Side-chain replacements in a minibinder against Campylobacter HypA

A histidine directly after the N-terminal methionine is the most distinctive residue of this site on Campylobacter HypA, a hydrogenase maturation factor involved in nickel delivery. It begins a helix, and the site also takes in a strand near the C-terminus and neighbouring loops.

Target sequence: MHELSIVQNLVSLCEKNAAKENAKEISKIEIKVGRLSGVEPHYLQSAFDVYKAGTICENAELVINLQGIVIECLECGFGGELNENDFTCPKCKSQNLKVTDGEDMYLMRLEMK

Starting minibinder, 79 residues: SREYVILVIREVLGDVEIEERDGDVYVYPDRDSSVYIYEDDGYIEMFVETGNPEVFRKIREAARRLRDEGFRVTIVLVN

Structure prediction before any mutation:
Amino acid sequence: MHELSIVQNLVSLCEKNAAKENAKEISKIEIKVGRLSGVEPHYLQSAFDVYKAGTICENAELVINLQGIVIECLECGFGGELNENDFTCPKCKSQNLKVTDGEDMYLMRLEMK
Amino acid sequence: SREYVILVIREVLGDVEIEERDGDVYVYPDRDSSVYIYEDDGYIEMFVETGNPEVFRKIREAARRLRDEGFRVTIVLVN
């Protein structure tokens, strides 16, 4: 299961970081998930809530921020987020677009105690 | 396949240290960067630890090439 594999690796990363800082627990994990990443936020949250028991993340809050599709228009230079289900430049309506955000997942912040 | 993923990594990153352990791939683009790559049945997860923007740019290029070949690629960037 894709989301479970991500959670297992996130917790492992948290353990490595806590050891470096001599921290005893993780209190918050903040991530950004792009709409084009193929990661389902609900499944990710559910997998985390189950897996965290007995780990350094047992009492951690997982904060998932959704990132919409951000583009740069190659015709007019507009930079910004696309409207839902509209793959044209909001300014000039060109389809000649470069995706600049929304394809990936980012670990934004870990908070430790 | 794992071999193909490694081929693409070599094309994009060049002659970098790559280690295979327990069926997983570990890439060390420089002394302070690492990329953990998991591949299973066309799904690829890349956990990227780097402070070097050039490393990240090249990993995104590798992901783009792999997606073009039909892989589903998730990049997790660790700051």

All structures and effects were computed rather than measured, with a predicted interface score deciding each outcome. Each candidate was made from, and compared with, the best design so far, called the parent.

1. T74L, on binder strand 5, had a positive predicted effect. The starting design could not be placed reliably on the target, whereas L74 now rested against target I6 and V39. Leucine probably suited these aliphatic side chains better than the shorter, polar threonine. This candidate became the parent.

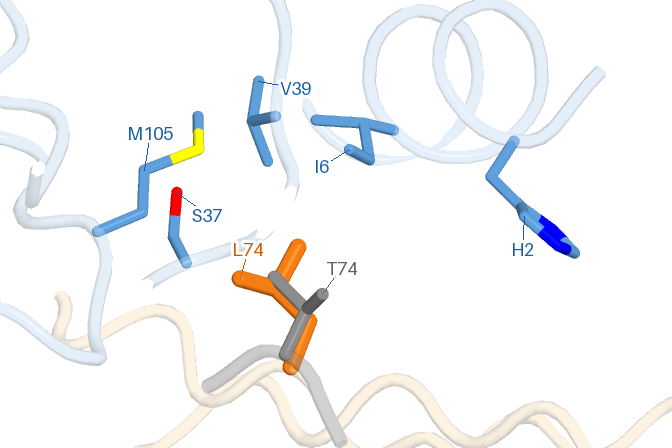
T74L near target H2, I6, V39 and M105, with the old side chain gray, the new one orange and target residues blue. Here and below, any dashes link polar atoms that lie close in one sampled model; the description keeps to bonds found in a majority of the models.

2. E49K, on strand 4, left the score about level and was not kept. E49 had formed a salt bridge with target K16, while the lysine sat near the like charge of target K20. That unfavorable exchange made little difference, suggesting that the bridge contributed little.

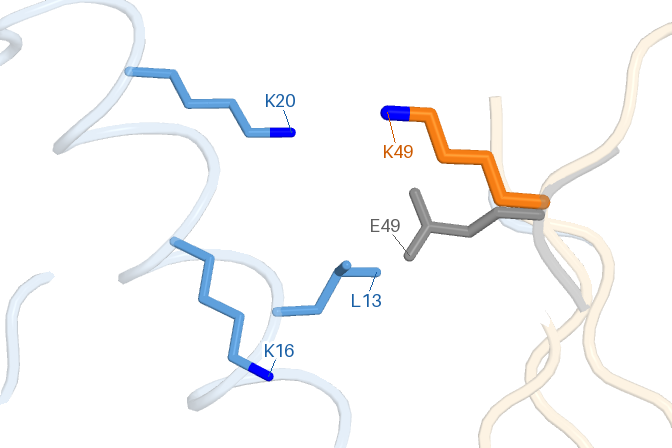
E49K beside target L13, K16 and K20.

3. L74Y, on strand 5, was far inferior by the score. Leucine had fitted against target I6 and V39, but tyrosine left the binder without a dependable placement. Its rigid ring and hydroxyl were probably too bulky or polar for that spot. L74 stayed.

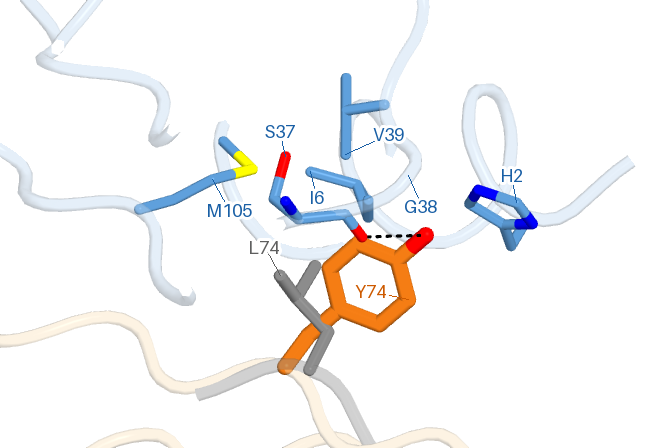
L74Y with target I6, V39 and their neighbours.

4. R31K in a loop, together with L74R on strand 5, had a strongly negative predicted effect and was dropped. The binder's position became uncertain. R31 had made no lasting target contact, so the likelier cause was a charge replacing leucine beside target I6 and V39, although neither replacement was tested alone.

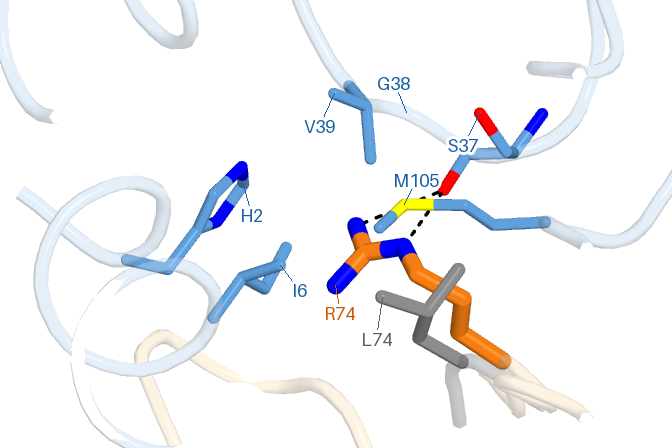
L74R near target H2, I6, V39 and M105.

5. With F47R, on strand 4, the candidate was far inferior by the score. The phenylalanine had lain against N9 of the target helix, and with arginine no reliable complex emerged. This helix face seemed to favor a flat, nonpolar group over a flexible, charged one. The parent kept F47.

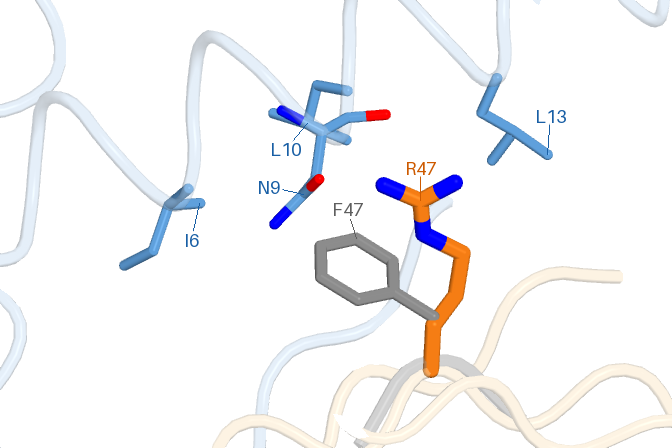
F47R overlaid on the parent's pose, with target I6, N9, L10 and L13.

6. Y43S on strand 4 and N79Y at the binder's C-terminus were negative in predicted effect. Serine gave up the tyrosine's contact with target H2, while Y79 met target Y106 where N79 had only grazed target L107 and M108. Binder E45 also picked up target H2, and binder F47 reached target L13. Lost bulk at position 43 may have outweighed these gains, but either replacement could have been responsible. Neither was kept.

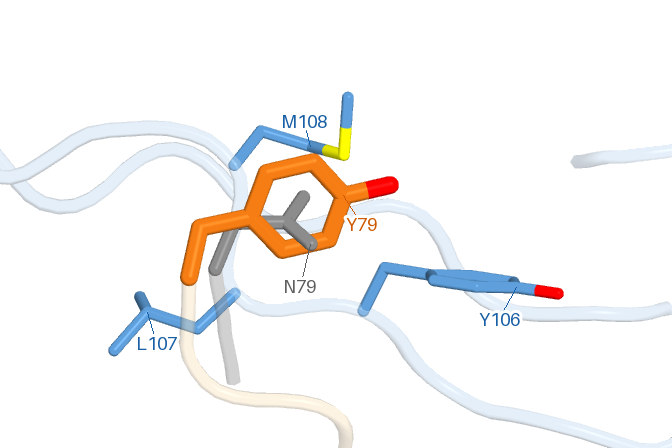
N79Y beside target Y106, L107 and M108.

7. R67K on helix 2, paired with V76L on strand 5, was about neutral by the score. K67 formed a salt bridge with target E103, which arginine had only brushed, and leucine lay against target M105 as valine had. Binder R60 lost its hydrogen bond to the backbone of target T100. The changes may have been minor or may have cancelled, and the parent stood.

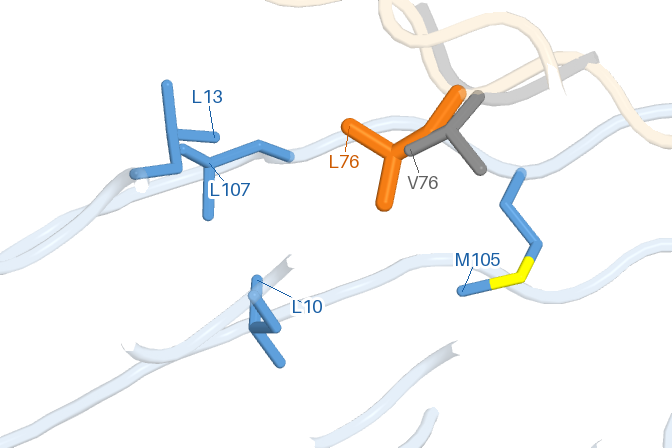
V76L among target L10, L13, M105 and L107.

8. Y43M, on strand 4, was superior by the score and was carried forward. Both side chains leaned on target H2, but the surroundings shifted. Binder Y38 and D40 gained hydrogen bonds to target N9 and S5, respectively, while binder E45 lost contacts with target S5, I6 and N9. Flexible methionine perhaps let the sheet settle differently against the helix.

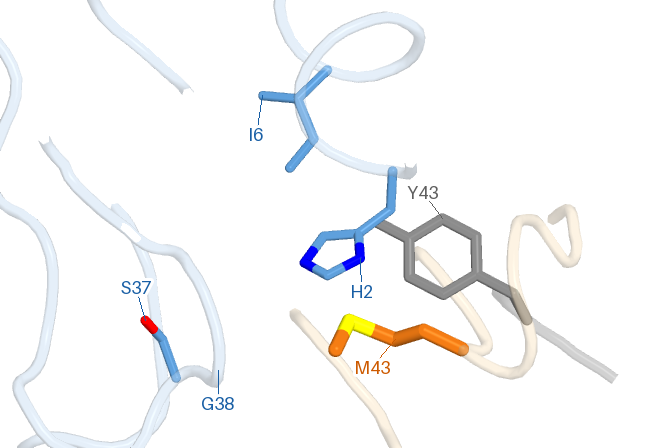
Y43M with target H2, I6, S37 and G38.

9. The predicted effect of L77K, on strand 5, was positive, and it joined the parent. Like leucine, lysine lay against target Y106 and made backbone hydrogen bonds with target M105 and L107. Its methylene chain can supply nonpolar contact while the charge stays solvated, but the unchanged contacts did not explain the gain.

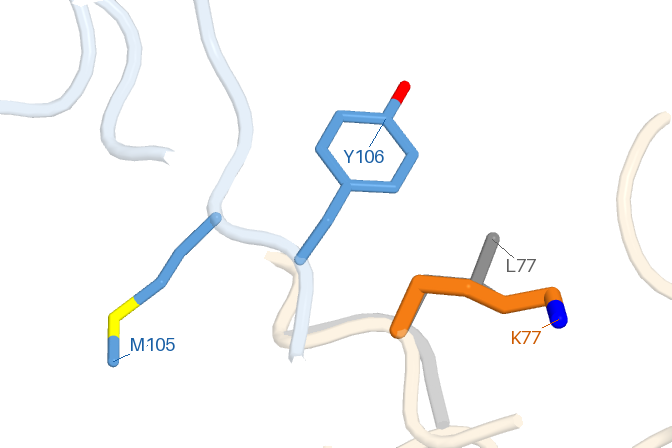
L77K beside target M105 and Y106.

10. Y36I on strand 3 and R72S on strand 5 gave a candidate superior by the score, and both were retained. Position 36 exchanged a glancing contact with target N9 for one with target K16, and position 72 lost its faint touch on target H2. Binder D40 moved its hydrogen bonding from target S5 to H2, binder E45 regained target S5, and binder Y38 lost its bond to target N9. The benefit may have been indirect and could not be assigned to either replacement.

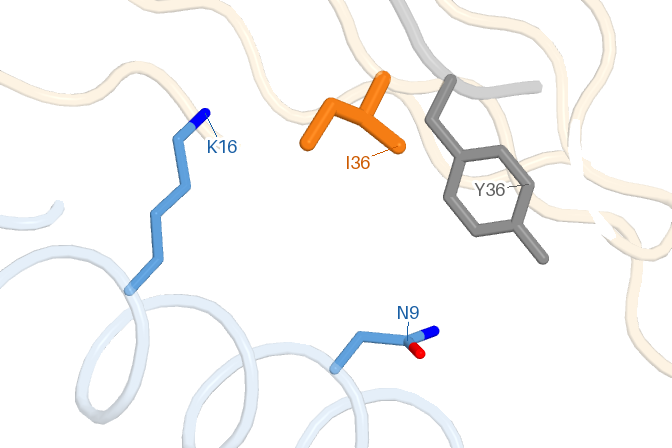
Y36I near target N9 and K16.

11. M43R with E45D, both on strand 4, was inferior by the score and was set aside. Arginine still touched target H2. Glutamate had hydrogen-bonded to target S5 and N9 and covered target I6, whereas aspartate turned to H2, and binder D40 lost its bonds to that histidine. The shorter acid plausibly lacked the reach, though arginine may have shared the cost.

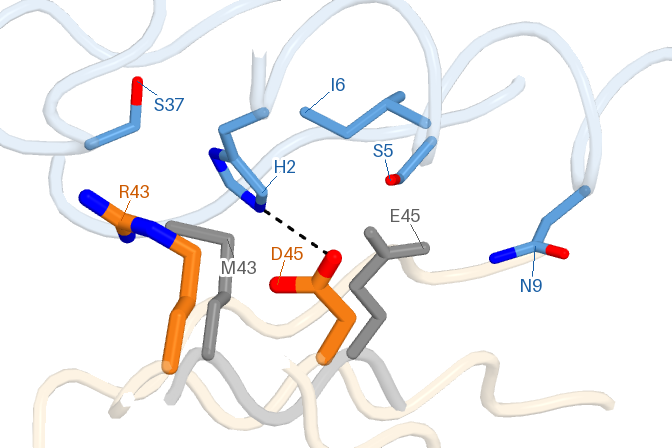
M43R and E45D with target H2, S5, I6, N9 and S37.

12. E45L alone had a negative predicted effect. Leucine preserved the contact with target I6 but could not reproduce glutamate's hydrogen bonds to target S5 and N9. Binder Y38 took up both partners, yet other contacts were lost, including binder F47 against target L10. This strand 4 position appeared to need a polar tip as well as reach, and E45 remained.

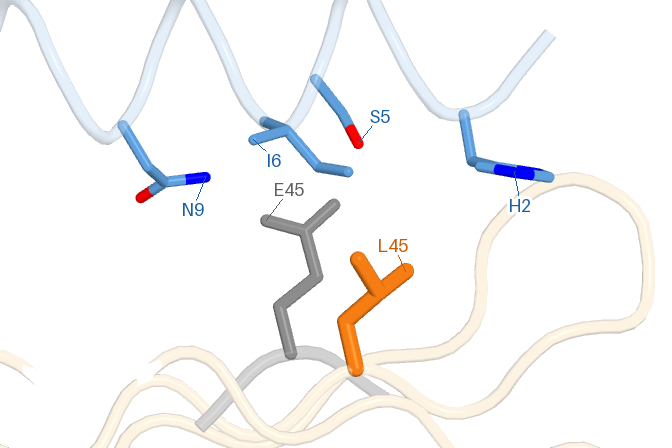
E45L facing target H2, S5, I6 and N9.

13. F56Y, on helix 2, made no appreciable difference to the score. Phenylalanine had rested against target Y106, while tyrosine hydrogen-bonded to target D104 and Y106. Binder D40 lost its bonds to target H2, and binder R60 its salt bridge with target D101, possibly offsetting the gain. The parent was unchanged.

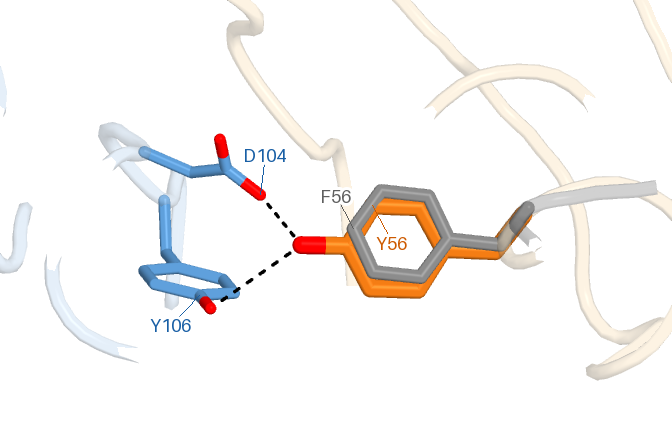
F56Y beside target D104 and Y106.

14. E45K on strand 4 plus I75S on strand 5 was far inferior by the score. Lysine touched target H2 and I6 but lacked glutamate's bonds to target S5 and N9. Serine kept the backbone pairing with target M105, but a hydrogen bond to target D104 replaced isoleucine's packing there. The charge reversal, the lost strand-favoring isoleucine or both could have accounted for the fall, and the pair was discarded.

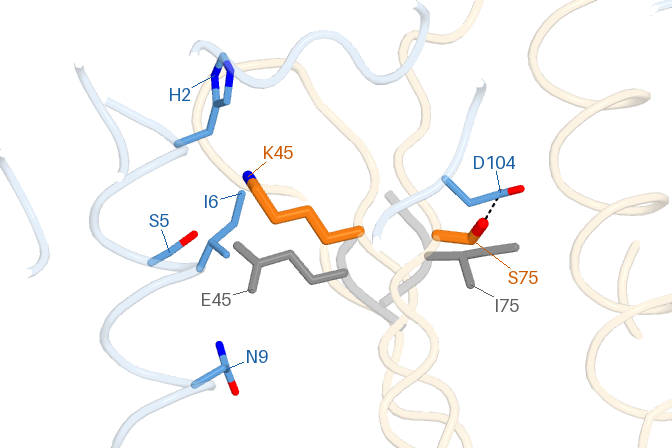
E45K and I75S with target H2, S5, I6, N9 and D104.

15. For V76S, on strand 5, the predicted effect was strongly negative. Valine had nestled against target M105, and with serine the binder had no trustworthy placement. Since leucine had been tolerated in candidate 7, the position probably needed a hydrophobic side chain more than an exact shape. V76 stayed.

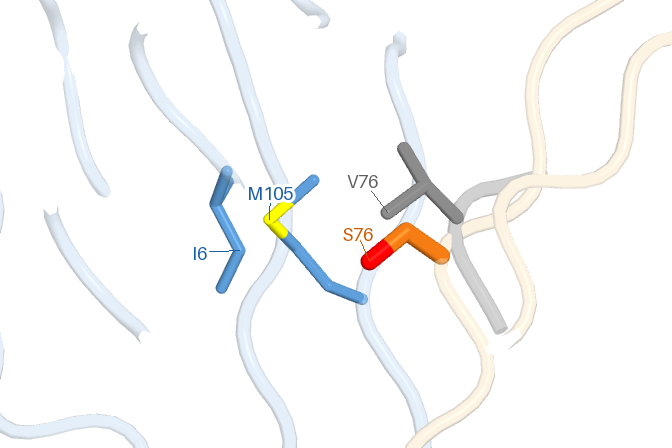
V76S near target I6 and M105.

16. Y38R on strand 3 and R60K on helix 2 were together far inferior by the score and were not adopted. Position 38 traded contact with target N9 for a hydrogen bond to target S5. R60 had formed salt bridges with target D101 and D104 and hydrogen bonds with target Y106 and the T100 backbone, whereas lysine only skimmed T100 and D104. A single amine probably could not replace the branched guanidinium group, although Y38R may also have contributed.

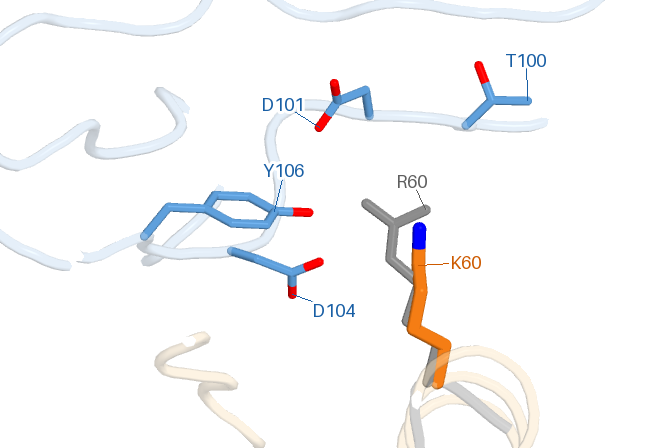
R60K among target T100, D101, D104 and Y106.

The best design overall was candidate 10, which carried Y36I, Y43M, R72S, T74L and L77K. It was far superior to the start by the score, and its interface was confidently predicted.

Final sequence: SREYVILVIREVLGDVEIEERDGDVYVYPDRDSSVIIYEDDGMIEMFVETGNPEVFRKIREAARRLRDEGFSVLIVKVN

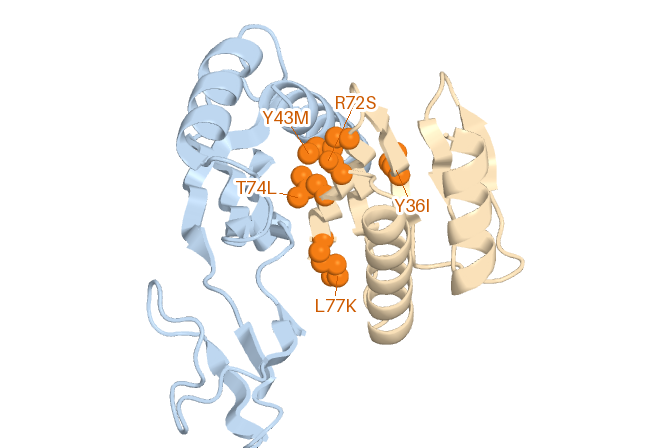
The final complex, with the target pale blue, the binder pale orange and side chains that differ from the start as orange spheres.

Against this target, the predictions favored a binder strand paired with target M105 and L107 through the backbone of positions 75, 77 and 79. One face of that strand was aliphatic, with L74 against target I6 and V39, V76 against target M105, and V78 against target L13. On the other face, lysine was preferred to leucine at 77.

Along the target helix, the favored binder residues were methionine at 43 and aspartate at 40 beside target H2, glutamate at 45 reaching target S5 and N9, and phenylalanine at 47 over target N9 and L10, with binder Y38 alongside. From helix 2, arginine at 60 engaged target D101 and D104, and either phenylalanine or tyrosine at 56 met target Y106.

The predictions disfavored threonine or tyrosine at 74, serine at 76, arginine at 47 and leucine at 45. Paired replacements also argued, less directly, against arginine at 74, serine at 43 or 75, aspartate or lysine at 45, and lysine at 60.